User: What is the target, and where is its site?

Expert: It is an HTH crp-type domain-containing protein from Brevundimonas, possibly just one domain of it. The site is a largely helical surface, with hydrophobic side chains bordered by polar and charged ones.

User: Here is the target: MLSEGAWERLRLAAGVDYVLRFMLLYKEVAGGDPVTALVFVSAAQGCAQHVRNMHRHVALMGSEFLPDDLRRPVSLSALARSLNMSVETTRRHVEKLCVLGLASRTEDGGVMVDTRHLNRPEVRDAVASHSQHLEVFLNQLERLPITRVRR

And here is the starting design, a 71-residue minibinder: MTEKEELQQEVDEFFDGLIEFVKKIVKKLVKKNPKDKEFVKDIKSVGTALVMLLNILKKRAQEEIEERYNS

Expert: Every structure and binding effect that follows is a prediction, with no binder made or tested in a laboratory. Each step applies replacements to the incumbent, the best binder so far, and is compared with it.

User: What does p.Leu57Pro+p.Tyr69His do?

Expert: The predicted effect is strongly negative. In the binder's second helix, Leu57 rests against target Tyr18, Val19 and Phe22, while Tyr69 hydrogen-bonds to target Glu142. The variant has no reliable placement on the target. Proline probably disrupts the helix, and histidine may not reach Glu142, but their effects cannot be separated.

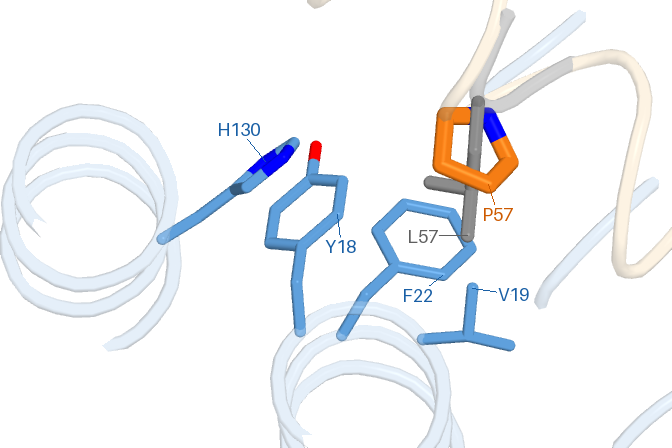
p.Leu57Pro near target Tyr18, Val19 and Phe22, with the old side chain gray, the new one orange and target residues blue. In every panel, a dashed line is a polar contact in that particular model; a bond that most other predictions lack is treated as absent in the text.

User: And p.Asn70Gln?

Expert: The predicted effect is neutral. Binder position 70 lies in the tail beyond the second helix, where neither amide makes lasting contact with the target. The starting design remains the incumbent.

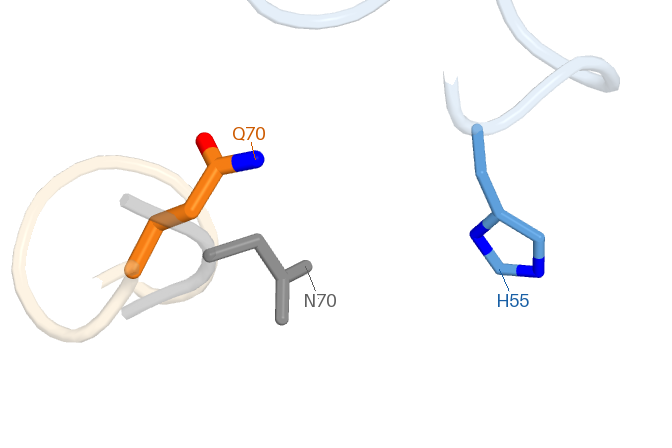
p.Asn70Gln, shown with target His55.

User: How about p.Leu57Phe+p.Glu63Asp?

Expert: This pair has a large negative predicted effect, and no convincing complex emerges. Phenylalanine may be too bulky for leucine's place against target Tyr18, Val19 and Phe22. Binder Glu63, also in the second helix, forms a salt bridge with target Arg52 that the shorter aspartate might miss. Either could be responsible.

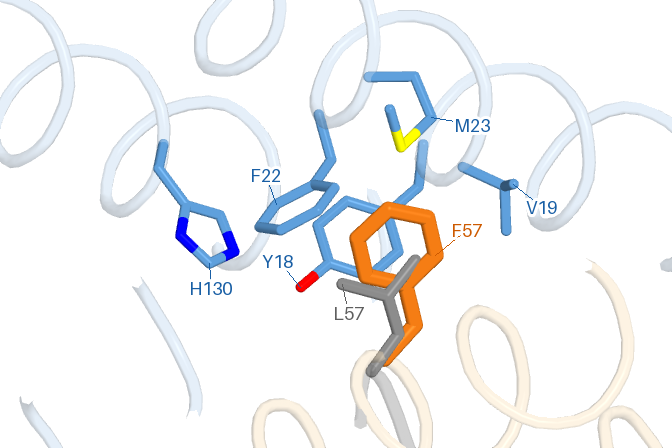
p.Leu57Phe, overlaid on the earlier pose, with target Tyr18, Val19 and Phe22.

User: What happens with p.Arg68Phe?

Expert: Its predicted effect is sharply negative. Near the end of the binder's second helix, Arg68 forms salt bridges with target Glu135 and Glu142, hydrogen-bonds to Asn139 and lies against Leu138. Phenylalanine offers a hydrophobic surface but neither charge nor hydrogen-bond donors, which plausibly explains why the variant's position becomes uncertain.

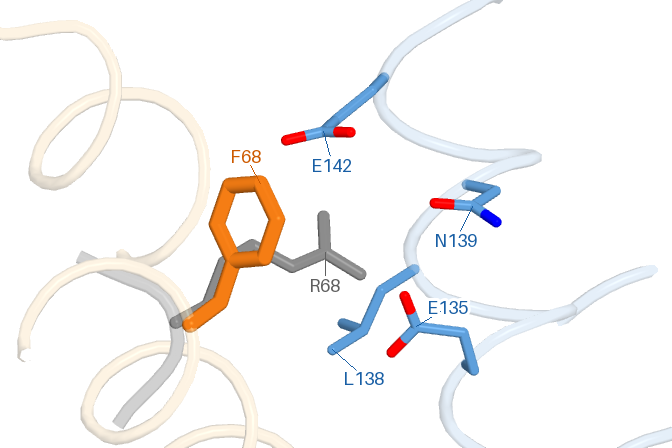
p.Arg68Phe, overlaid on the earlier pose, with target Glu135, Leu138, Asn139 and Glu142.

User: And p.Arg68Tyr+p.Asn70His?

Expert: The prediction shows a large negative effect, with no dependable binding arrangement. Tyrosine can donate a hydrogen bond but cannot reproduce arginine's salt bridges to the target glutamates. Since binder Asn70 has no lasting contact to lose, position 68 is the likelier cause, though this step does not isolate it.

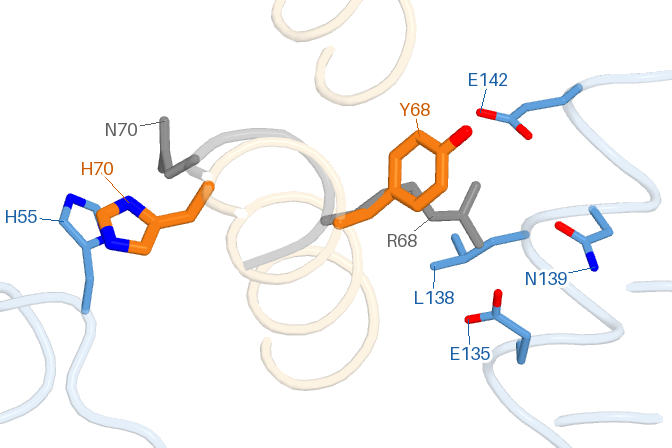
p.Arg68Tyr+p.Asn70His, overlaid on the earlier pose, with target His55, Glu135, Asn139 and Glu142.

User: What does p.Leu7Ala do?

Expert: It has a strongly negative predicted effect. Leu7, in the binder's first helix, nestles against target Leu138, Leu141 and Glu142. With alanine, the binder cannot be placed with confidence. Alanine suits helices well, so the likely problem is that its methyl group leaves this patch uncovered.

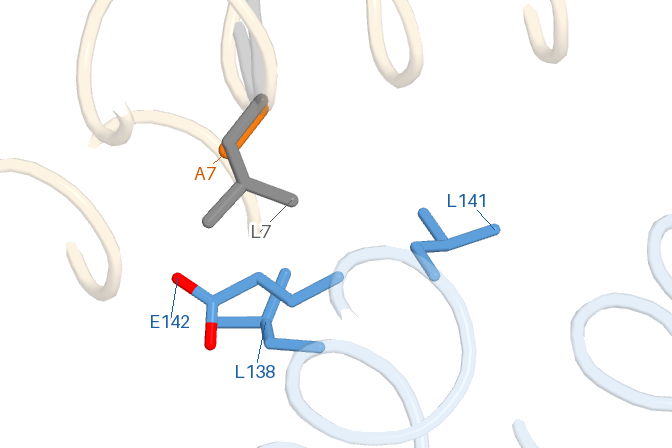
p.Leu7Ala, overlaid on the earlier pose, with target Leu138, Leu141 and Glu142.

User: How does p.Leu57Tyr fare?

Expert: The predicted effect is heavily negative, and the modelled complex is unreliable. This replacement stands alone, so binder position 57 itself matters. Leucine's space against target Tyr18, Val19 and Phe22 seems to require a compact aliphatic side chain, a reading consistent with the proline and phenylalanine variants too.

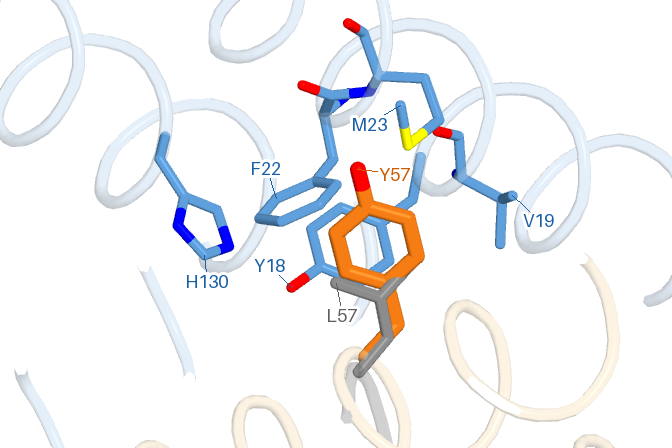
p.Leu57Tyr, overlaid on the earlier pose, with target Tyr18, Val19 and Phe22.

User: What about p.Phe15Tyr?

Expert: A large negative effect is predicted. Phe15, in the binder's first helix, meets the rings of target Tyr18 and Phe137, whereas the tyrosine variant has no well-defined placement. The added hydroxyl may crowd its neighbors or be buried without a hydrogen-bond partner.

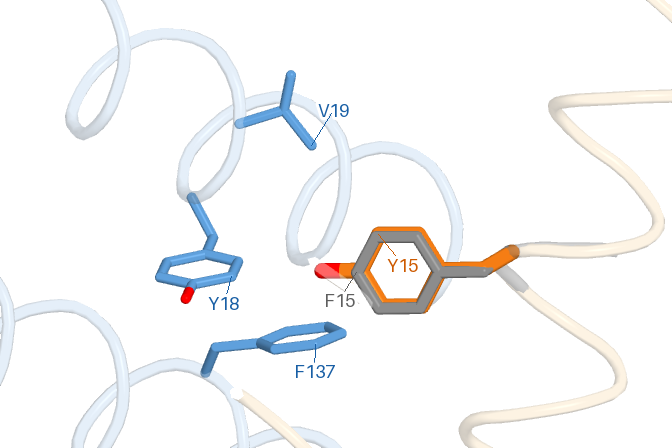
p.Phe15Tyr, overlaid on the earlier pose, with target Tyr18, Val19 and Phe137.

User: And p.Val30Ile+p.Arg68Lys?

Expert: Together their predicted effect is strongly negative, leaving no trustworthy complex. Binder Val30, in the first helix, makes no persistent target contact, although isoleucine could affect the fold. Lysine keeps the charge at position 68, but lacks the broad guanidinium group with which arginine engages target Glu135, Asn139 and Glu142. Charge alone may therefore be insufficient.

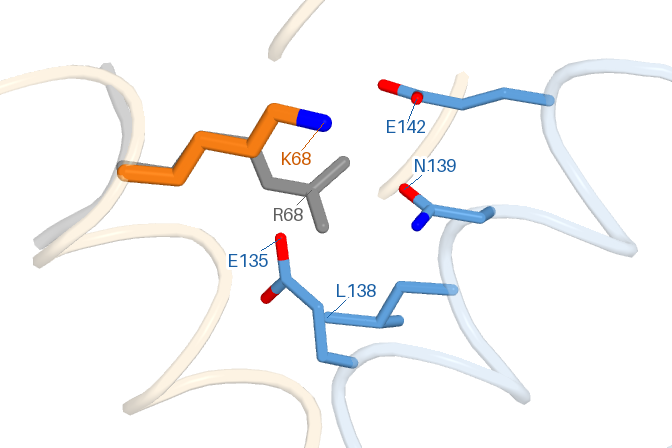
p.Arg68Lys, overlaid on the earlier pose, with target Glu135, Asn139 and Glu142.

User: What comes of p.Glu13Gln+p.Arg68Ala?

Expert: The predicted effect is negative by a wide margin, and the binder's position is unresolved. Its first-helix Glu13 does not consistently touch the target, while alanine at 68 can supply none of arginine's polar bonds and little of its packing against target Leu138. Losing arginine is the more plausible cause. The starting design is still the incumbent.

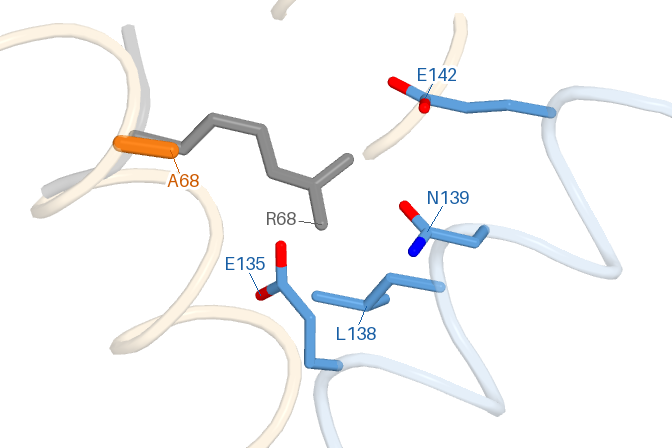
p.Arg68Ala, overlaid on the earlier pose, with target Glu135, Leu138, Asn139 and Glu142.

User: How about p.Lys59Gln?

Expert: The predicted effect is positive, and this variant becomes the incumbent. Lys59, in the binder's second helix, only grazes target Gln49. Glutamine instead lies against target Arg52 and hydrogen-bonds to it. Removing a positive charge near that arginine may help. Elsewhere, binder Ser45 gains a hydrogen bond to the backbone of target Asn84, and binder Ile56 meets target Val41.

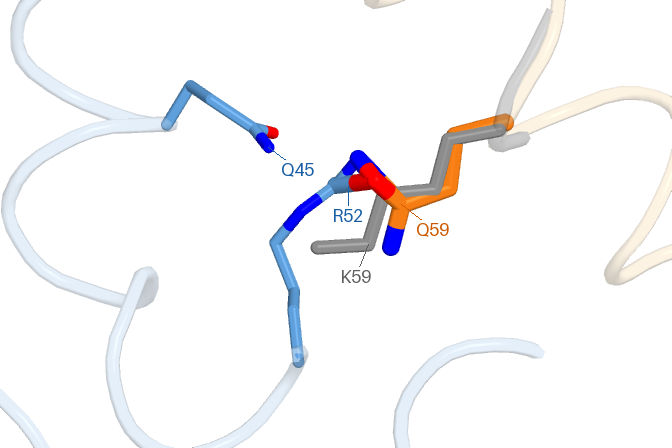
p.Lys59Gln, with the old binder overlaid on the new pose, beside target Gln45 and Arg52.

User: What does p.Thr48Ser+p.Arg60Tyr do?

Expert: Its predicted effect is strongly positive, making it the new incumbent. Both positions lie in the binder's second helix. Ser48 keeps threonine's contact with target Asn84 and adds a hydrogen bond to it.

Binder Arg60 hydrogen-bonds to target Ser131 and touches Leu134. Tyrosine instead settles among target Phe22, Gln45, Val58, Leu60, Met61 and His130, hydrogen-bonding to Gln45 and the Leu60 backbone. A ring with a polar tip seems well matched to this pocket between helices and a loop, though Ser48 may share the credit. The gain comes even though binder Glu63 loses its salt bridge with target Arg52.

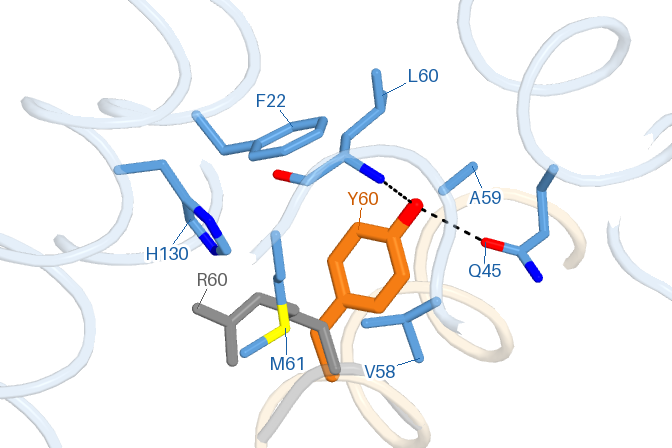
p.Arg60Tyr among target Phe22, Gln45, Val58, Leu60, Met61 and His130.

User: And p.Glu6Gln?

Expert: Essentially no change is predicted, so the incumbent stays. Glutamate and glutamine at this first-helix binder position both lean on target Ile146, suggesting that the contact does not depend on charge.

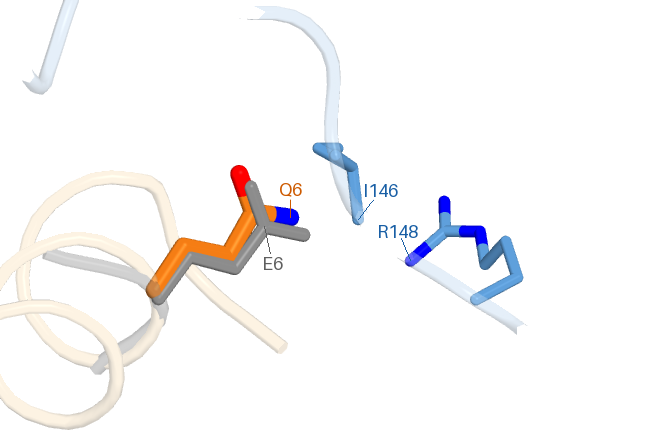
p.Glu6Gln, shown with target Ile146 and Arg148.

User: What about p.Glu10His+p.Met52Asn?

Expert: The pair is neutral in the prediction and is not carried forward. In the binder's first helix, Glu10 forms a salt bridge with target Arg11 and touches Ile146. Histidine hydrogen-bonds to Arg11 and lies against it, Leu141 and Leu144. In the second helix, binder Met52 rests on target Leu38 and Ser42, while asparagine hydrogen-bonds to Ser42 and touches Leu83. Both positions may be tolerant, or a gain may offset a loss.

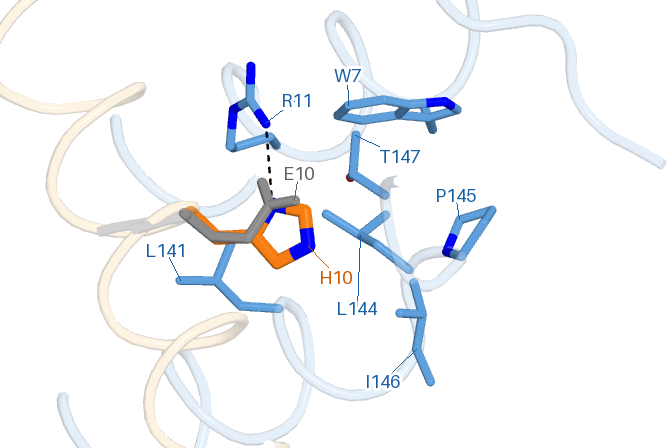
p.Glu10His, shown with target Arg11, Leu141, Leu144 and Ile146.

User: How does p.Lys44Arg+p.Tyr60Lys fare?

Expert: The predicted effect is strongly negative. Binder Lys44 only brushes target Asn84, and arginine there makes a backbone hydrogen bond with it. Binder Lys60, however, keeps only target His130 from tyrosine's pocket, loses the hydrogen bonds and brings positive charge close to target Arg52. Vacating the pocket probably outweighs the gains, which include the restored salt bridge between binder Glu63 and target Arg52.

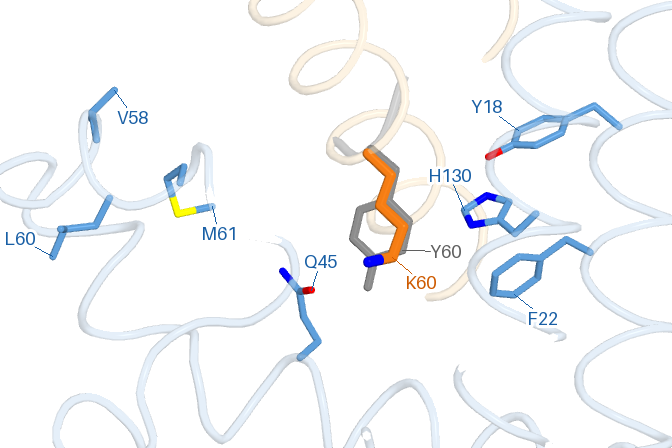
p.Tyr60Lys, shown with target Phe22, Gln45, Val58, Leu60, Met61 and His130.

User: And p.Gln59Thr?

Expert: The predicted effect is negligible, leaving the incumbent in place. Binder Gln59 now touches target Val58, and threonine touches Arg56 in the same loop instead. Glutamine's earlier advantage may thus owe more to the removal of lysine than to a particular hydrogen bond.

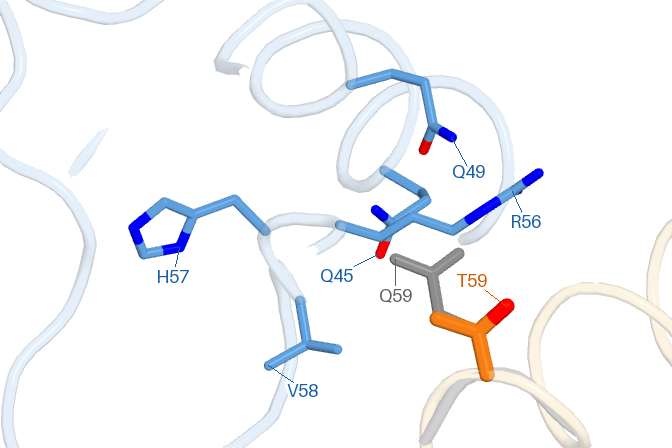
p.Gln59Thr, shown with target Arg56, His57 and Val58.

User: What happens with p.Gln59Pro+p.Tyr60Glu?

Expert: A large negative effect is predicted. Binder Pro59 gives up the contact with target Val58, scarcely reaches Arg52 and may distort the helix. Binder Glu60 forms a salt bridge with target Arg52 but abandons tyrosine's pocket. The new charge pair apparently cannot compensate, though either replacement could drive the loss.

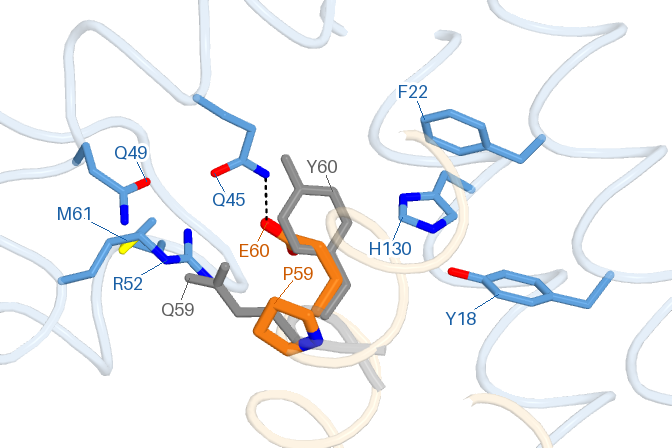
p.Gln59Pro+p.Tyr60Glu, shown with target Phe22, Gln45, Arg52, Met61 and His130.

User: Which design comes out best overall?

Expert: The incumbent carrying p.Thr48Ser+p.Lys59Gln+p.Arg60Tyr is predicted to be far better than the start, with a confidently modelled interface.

Its sequence is: MTEKEELQQEVDEFFDGLIEFVKKIVKKLVKKNPKDKEFVKDIKSVGSALVMLLNILKQYAQEEIEERYNS

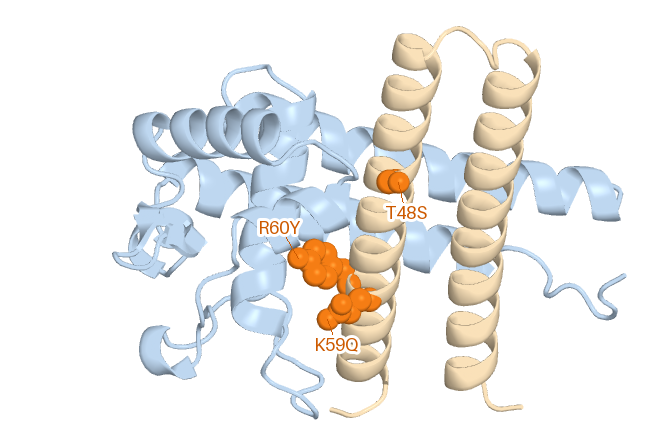
The whole final complex, with the target pale blue, the binder pale orange and side chains that differ from the start as orange spheres.

User: So what does this target want from a binder?

Expert: The predictions favor a closely fitted hydrophobic core: binder Leu7 against target Leu138 and Leu141, binder Phe15 against target Tyr18 and Phe137, and binder Leu57 against target Tyr18, Val19 and Phe22. Binder Phe14, Leu53 and Leu54 extend that core, although no step varies them.

Around it, they favor binder Arg68 at target Glu135 and Glu142, and binder Tyr60 in the pocket by target Phe22 and Gln45, accompanied by Ser48 at target Asn84. Binder position 59 does well with uncharged, polar glutamine or threonine, while positions 6 and 70 tolerate conservative changes.

They weigh against shrinking Leu7, adding a hydroxyl to Phe15, putting a ring at 57 or replacing Arg68. With less certainty, because those replacements come in pairs, they also discourage charged side chains at 60 and proline within the second helix.